# Single-residue changes in a minibinder against an oomycete phytol kinase

The starting design is a 64-residue minibinder with two helices joined by a loop, and it sits against a mostly helical surface of its target, a phytol kinase from Oomycota. The target sequence may represent only one domain of the protein. Nothing here is measured: all structures are predicted, and every outcome is inferred from them.

Target sequence: MSPKRAHRGEAGISENEVRALLLGKDGNLTRDFEAVLTRLFISFLEKPTDKSLTQNRLRDFSKICNDGKPFSDEEITEIQTYFQCDENKGLTLKGFKDMYHTQSSAEPLETWRDMKKLGFNDELINKREASQRCRVCKAPAVLVCSRCKRVRYCGADCQKQDWKGSHKQKCKPSVV

Starting design: SREEKIRRLERMERLVSRYRANVEAWLRRNYGRPGSAPSRETVERLRKGLEWLESRARRLRREL

Folding the sequences together gives this model.
Amino acid sequence: MSPKRAHRGEAGISENEVRALLLGKDGNLTRDFEAVLTRLFISFLEKPTDKSLTQNRLRDFSKICNDGKPFSDEEITEIQTYFQCDENKGLTLKGFKDMYHTQSSAEPLETWRDMKKLGFNDELINKREASQRCRVCKAPAVLVCSRCKRVRYCGADCQKQDWKGSHKQKCKPSVV
Amino acid sequence: SREEKIRRLERMERLVSRYRANVEAWLRRNYGRPGSAPSRETVERLRKGLEWLESRARRLRREL
Repeated sequence: MSPKRAHRGEAGISENEVRALLLGKDGNLTRDFEAVLTRLFISFLEKPTDKSLTQNRLRDFSKICNDGKPFSDEEITEIQTYFQCDENKGLTLKGFKDMYHTQSSAEPLETWRDMKKLGFNDELINKREASQRCRVCKAPAVLVCSRCKRVRYCGADCQKQDWKGSHKQKCKPSVV
Repeated sequence: SREEKIRRLERMERLVSRYRANVEAWLRRNYGRPGSAPSRETVERLRKGLEWLESRARRLRREL
């Protein structure tokens, strides 16, 4: 056997590693995963101005995740029963996020399979790894912005440089 | 496959039981924490998620 070491994004990623990509320590969706879910939701709207996913769009979504097999009528009804829908029975963004929050809390590997089918697994891995390096010089980071907790730095010089550059305008206090 | 469905159902039933226990424990801890009691929306979200998972487990069992 002459195997290469398994890369986390290629195979063998553990359930705990997947869970950390999907859920924060507080049990809520990570910022990166929430952003991916929002982009997915928008990409499946029938019209850009719609606020909810129709049954047909949910079936289109499920075909990608389930090897061509769409949600059954019973599965659609379950989703509509337990997650927020609008007056037209369309699944709202909040409903879509809550559905994935529940699935990820219970079965994170099933959610990870969906992310692989949809093409987002490498993005999630890469964004988490990038967030752990200095934003300025990419060296291993030892400092974190105490205000937003979203960016890291190898030292004070890079932190000061980033603040003066673009971070001052983008930094929002971390709430929660 | 049928064997894969059976393993999935058994795993789902264990996860539902564990998820229920975790939700109940989380609610108890937050009732006792000053200034951090869970919102009604958070409680309802957790309850609805549990009910959804239970419904999925029942459906998978019927489909065996």

Helix 2 of the binder supplies most of the interface. Its Trp52 lies against target Glu78, Tyr82, Phe83, Met99 and Thr102, while its Arg59 and Arg62 face an acidic patch formed by target Glu74, Glu75 and Glu78. On helix 1, binder Arg11 and Leu15 meet target Glu107, and binder Tyr19 rests on target Ser105. Each mutant is made from and compared with the baseline, the best design up to that point.

## Arg59Asn

Binder Arg59, on helix 2, lies against target Glu74 and Glu75 and forms salt bridges with Glu75 and Glu78. With asparagine in its place, the modelled interaction gets much weaker. The mutant cannot be placed reliably on the target, probably because a short, neutral amide supplies neither the reach nor the charge to pair with these glutamates.

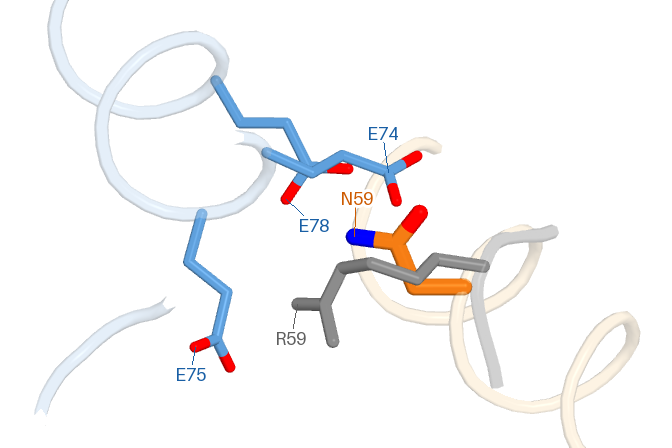
Arg59Asn laid onto the earlier design's pose, with the old side chain in gray, the new one in orange and target Glu74, Glu75 and Glu78 in blue. Throughout, dashed lines are the polar contacts of just the one model drawn; some don't hold up in repeat predictions, and the text doesn't count them.

## Arg62Lys

Near the end of helix 2, binder Arg62 forms a salt bridge with target Glu74. Changing it to lysine weakens the modelled interaction and leaves the binder's position uncertain. Since the positive charge is retained, arginine's longer reach or broader hydrogen-bonding group may be what matters.

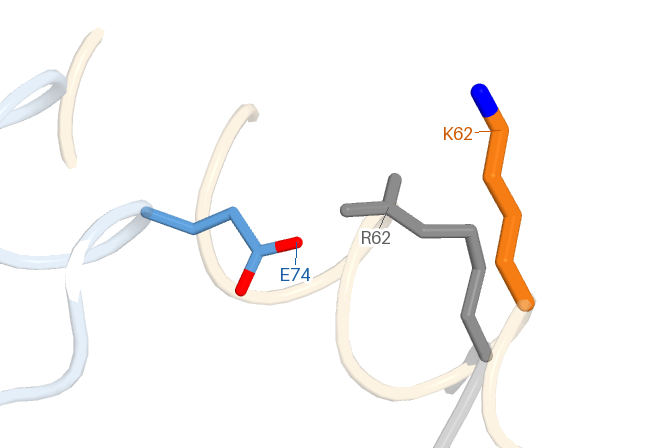
Arg62Lys beside target Glu74.

## Arg56Lys

Binder Arg56, on helix 2, only grazes target Glu78, Gln103 and Glu107. Lysine here makes the modelled interaction much stronger, and this mutant becomes the baseline. Lys56 keeps just a marginal contact with target Glu78. Elsewhere, binder Leu15 gains contact with target Ala106, and binder Glu41 no longer rests against target Lys94. These small shifts do not readily explain so large a gain, although a slimmer cation may fit better while still complementing the acidic surroundings.

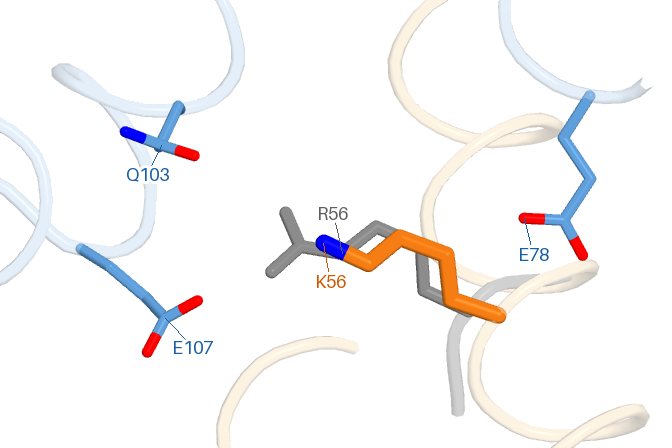
Arg56Lys with target Glu78, Gln103 and Glu107.

## Arg59Met

In the new baseline, binder Arg59 touches target Glu74, Glu75 and Glu78, making salt bridges to the latter two. Substituting methionine gives a far weaker modelled interaction, with no dependable placement. Methionine is long and flexible but uncharged, which suggests that nonpolar contact cannot replace the ion pairs.

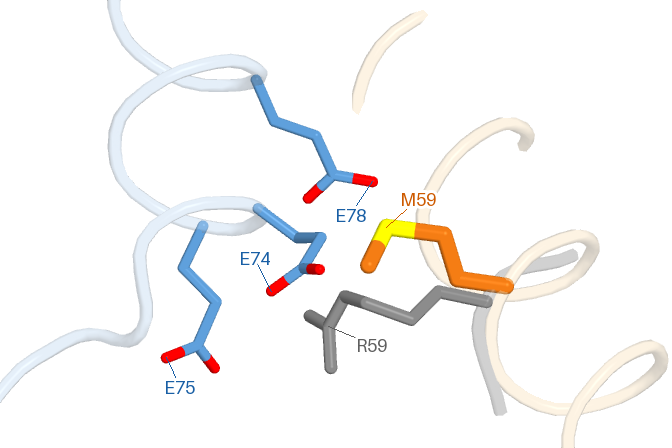
Arg59Met with target Glu74, Glu75 and Glu78.

## Trp26Phe

Binder Trp26, on helix 1, has no consistent contact with the target. When it becomes phenylalanine, the modelled interaction gets stronger, and the change joins Arg56Lys in the baseline. Phe26 makes no lasting contact either, so the interface offers no explanation. One possibility is that the smaller ring suits the binder's own fold.

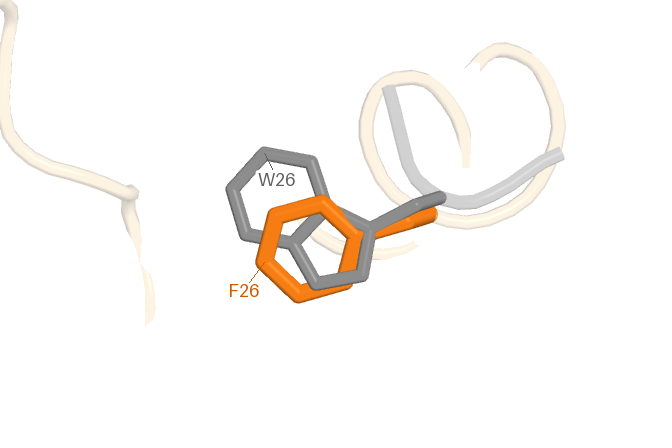
Trp26Phe, with no target residue close enough to be drawn.

## Lys48Ile

Binder Lys48, on helix 2, leans on the side chain of target Tyr82. The modelled interaction is weaker with isoleucine at this position. Ile48 still touches that tyrosine, and binder Arg45 gains a hydrogen bond to target Asn28, but the salt bridge from binder Arg62 to target Glu74 disappears. The branched side chain may shift the helix at the expense of that distant pair.

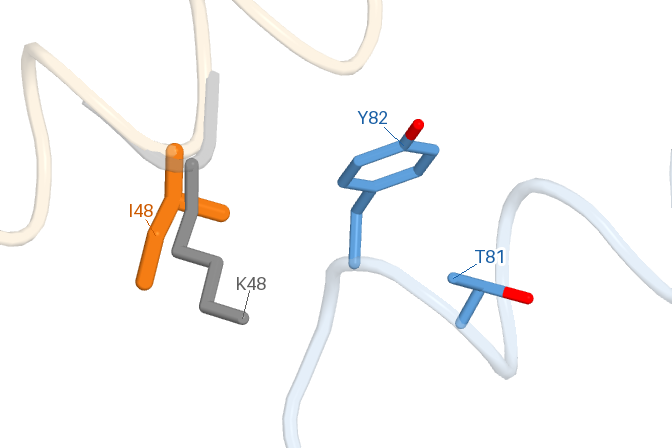
Lys48Ile beside target Thr81 and Tyr82.

## Arg59Ala

This change trims binder Arg59, the salt-bridge partner of target Glu75 and Glu78, to a methyl side chain. The modelled interaction weakens sharply, and no well-defined complex emerges. Alanine favors helices, so the likely cause is lost contact with the acidic patch, more than any damage to helix 2.

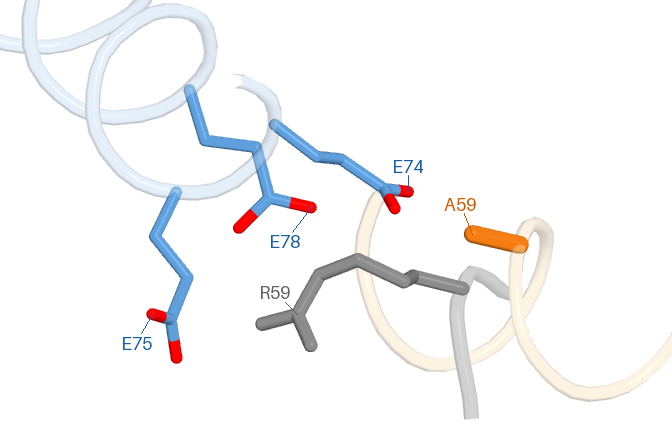
Arg59Ala with target Glu74, Glu75 and Glu78.

## Trp52Met

Methionine replaces binder Trp52, which reaches from helix 2 to target Glu78, Tyr82, Phe83, Met99 and Thr102. The result is a much weaker modelled interaction, and the new contacts cannot be assigned. Although methionine is hydrophobic, its thin chain probably cannot cover this largely nonpolar site as the broad, rigid indole ring does.

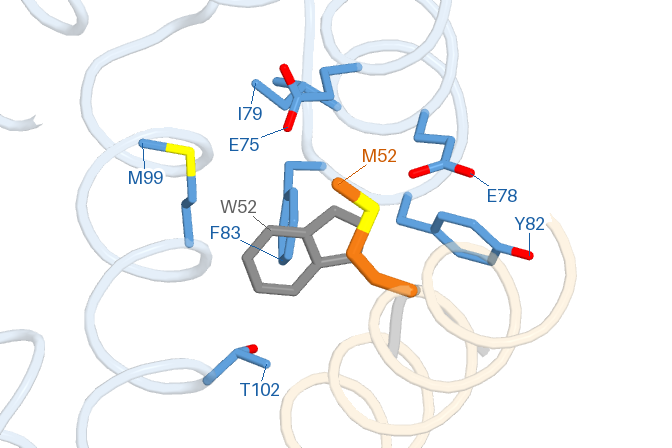
Trp52Met among target Glu75, Glu78, Ile79, Tyr82, Phe83, Met99 and Thr102.

## Gly49Ile

Binder Gly49, on helix 2, is only just in contact with target Thr102. Introducing isoleucine greatly weakens the modelled interaction, and the binder has no clear seat on the target. Glycine may allow the helix to approach closely, whereas a bulky, branched side chain would hold it away.

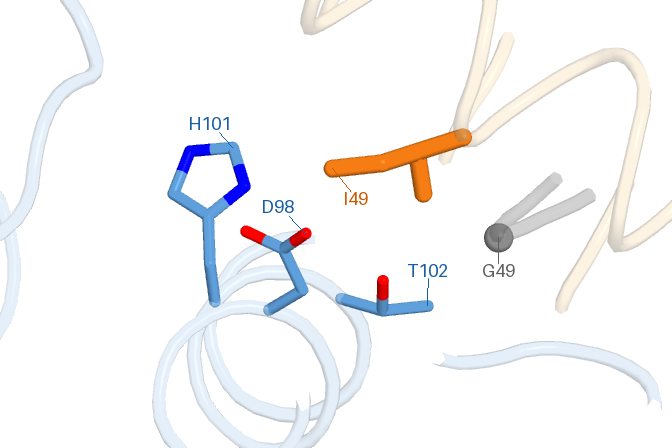
Gly49Ile with target Asp98, His101 and Thr102.

## Gly35Tyr

Binder Gly35 lies in the connecting loop and has no regular partner on the target. With tyrosine there, the modelled interaction is essentially unchanged, and the baseline keeps glycine. The added ring finds no partner either, presumably because this part of the loop lies outside the interface.

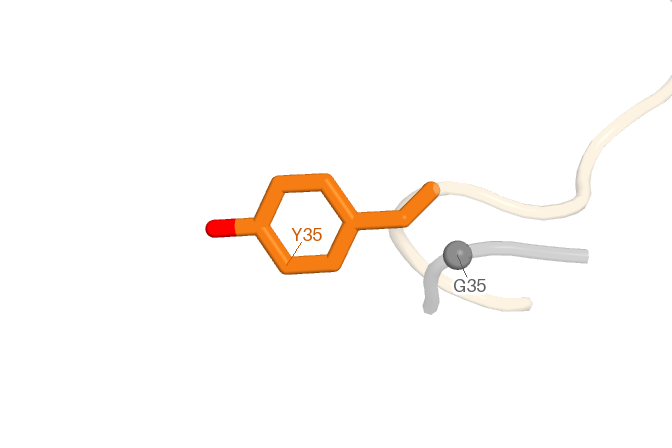
Gly35Tyr, with no target residue near enough to show.

## Ala25Glu

Glutamate adds a negative charge on helix 1 at binder Ala25, which makes no persistent target contact. The modelled interaction stays about as strong, and the change is not kept. Glu25 also stays clear of the target, which probably makes its charge unimportant.

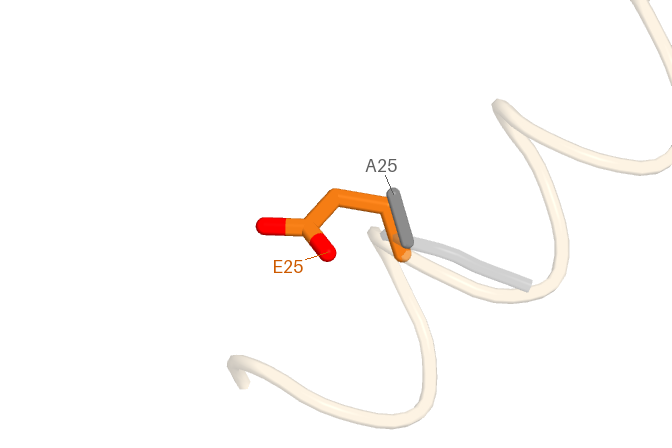
Ala25Glu, with no target residue within drawing range.

## Gly35Met

Binder Gly35, the loop residue without a target partner, is now changed to methionine. This makes no appreciable difference to the modelled interaction, and the baseline stands. Like tyrosine, methionine gains no stable contact, suggesting that the position accepts bulk without benefiting from it.

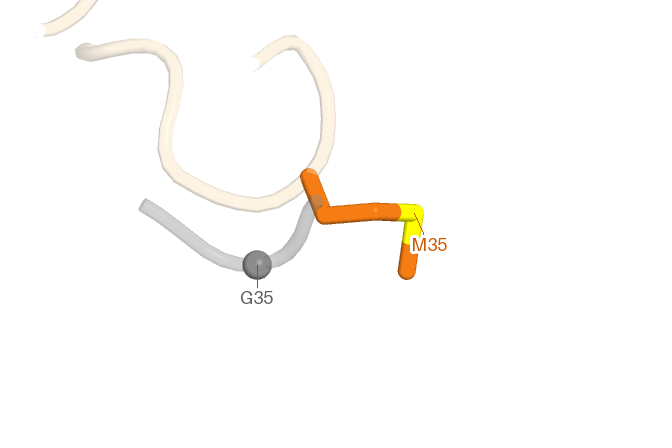
Gly35Met, with the old binder laid onto the new pose and no target residue close enough to be drawn.

## Arg59Gly

Glycine removes the side chain with which binder Arg59 engages target Glu74, Glu75 and Glu78. A far weaker modelled interaction follows, with the arrangement of the complex unresolved. Losing the salt bridges is a plausible cause, and glycine's flexibility may also loosen the helix.

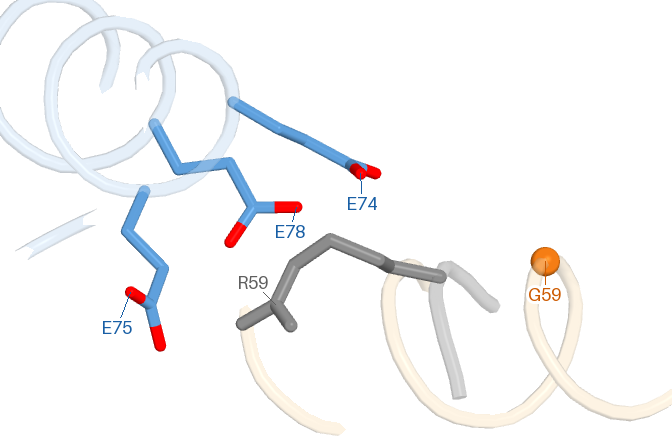
Arg59Gly with target Glu74, Glu75 and Glu78.

## Lys56Tyr

Binder Lys56, introduced earlier, brushes target Glu78. On changing it to tyrosine, the modelled interaction becomes much weaker, and no trustworthy placement is found. A bulky, neutral ring may crowd this position while also removing a favorable charge.

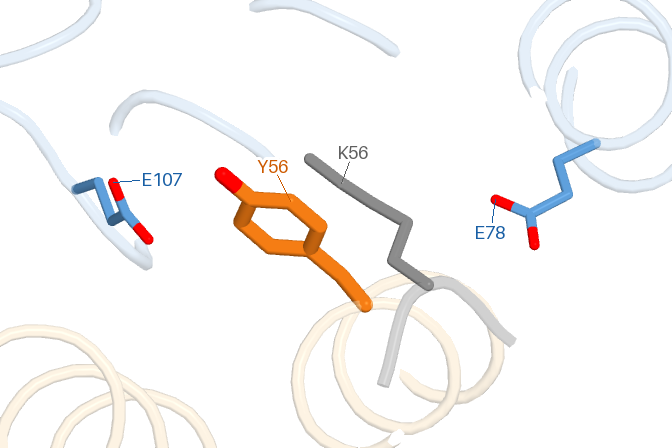
Lys56Tyr with target Glu78 and Glu107.

## Arg8Met

Binder Arg8, early in helix 1, has no sustained target contact in the baseline. Methionine at this site weakens the modelled interaction. Met8 has no such contact either, so direct contacts do not account for the result. The arginine may contribute longer-range attraction to the target's acidic surface.

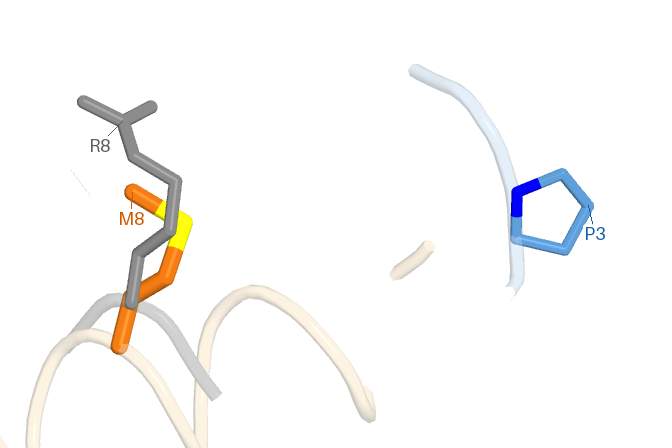
Arg8Met with target Pro3.

## Arg59Lys

Lysine preserves the positive charge of binder Arg59, which pairs with target Glu75 and Glu78. The modelled interaction nevertheless gets much weaker, and the binder's position is poorly defined. Charge alone appears insufficient: arginine's flat guanidinium group can bridge two carboxylates in a geometry that lysine's single amino group may not reproduce.

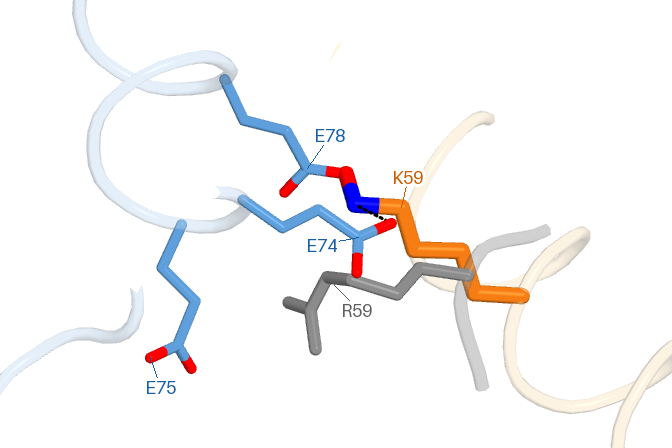
Arg59Lys with target Glu74, Glu75 and Glu78.

## Lys56Glu

Glutamate reverses the charge of binder Lys56, which lightly touches target Glu78. The modelled interaction is far weaker, with no settled arrangement of the two chains. Repulsion from the target glutamate is a likely reason. Taken with the arginine and tyrosine results, this suggests that the position favors a side chain both slender and positive.

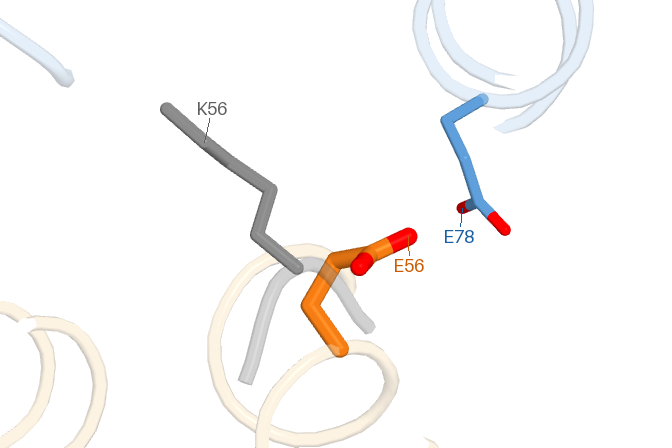
Lys56Glu beside target Glu78.

## Leu15Ala

Binder Leu15, on helix 1, rests against target Glu107. Shortening it to alanine strengthens the modelled interaction, and the change is carried forward. Ala15 still touches that glutamate, while binder Arg8 gains a salt bridge with target Glu107, binder Arg11 gains one with target Glu110, and binder Trp52 adds contact with target Gln103. The smaller side chain probably lets helix 1 settle where its arginines can reach these acidic residues.

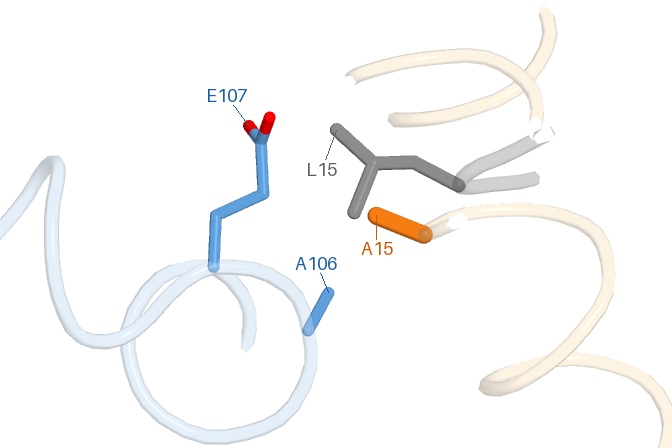
Leu15Ala with target Ala106 and Glu107.

## Leu15Ala/Trp26Phe/Arg56Lys

The best design overall combines Leu15Ala/Trp26Phe/Arg56Lys. Its modelled interaction is much stronger than that of the starting design, and its interface is predicted with confidence.

Final design: SREEKIRRLERMERAVSRYRANVEAFLRRNYGRPGSAPSRETVERLRKGLEWLESKARRLRREL

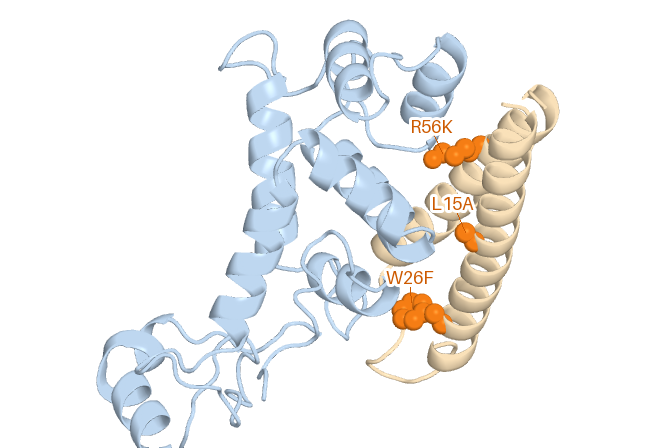
The whole final complex, with the target in pale blue, the binder in pale orange and the side chains of Leu15Ala/Trp26Phe/Arg56Lys as orange spheres.

## What this target wants from a binder

The predictions favor a helix that places a large aromatic side chain on the target's nonpolar site and positive charges along the neighboring glutamates. Binder Trp52 covers the site around target Tyr82, Phe83 and Met99, where methionine is a poor substitute. Binder position 59 calls for arginine to bridge target Glu75 and Glu78, since all five replacements, including lysine, greatly weaken the modelled interaction. Arginine is also preferred to lysine at binder position 62, opposite target Glu74. At binder position 56 the preference is reversed, so the two cations are not interchangeable.

Small side chains appear useful where the chains approach each other. On the binder, the predictions favor glycine over isoleucine at position 49 and alanine over leucine at position 15, the latter accompanied by salt bridges from Arg8 and Arg11 to target Glu107 and Glu110. Lysine is preferred to isoleucine at binder position 48, beside target Tyr82. Away from the interface, binder position 26 does better with phenylalanine than tryptophan for reasons the contacts do not reveal, while positions 25 and 35 tolerate the changes tried.

By these predictions, the changes to avoid in the binder are replacing Trp52 or the arginines at positions 8, 59 and 62, introducing branched bulk at positions 48 or 49, and placing an aromatic or acidic side chain at position 56.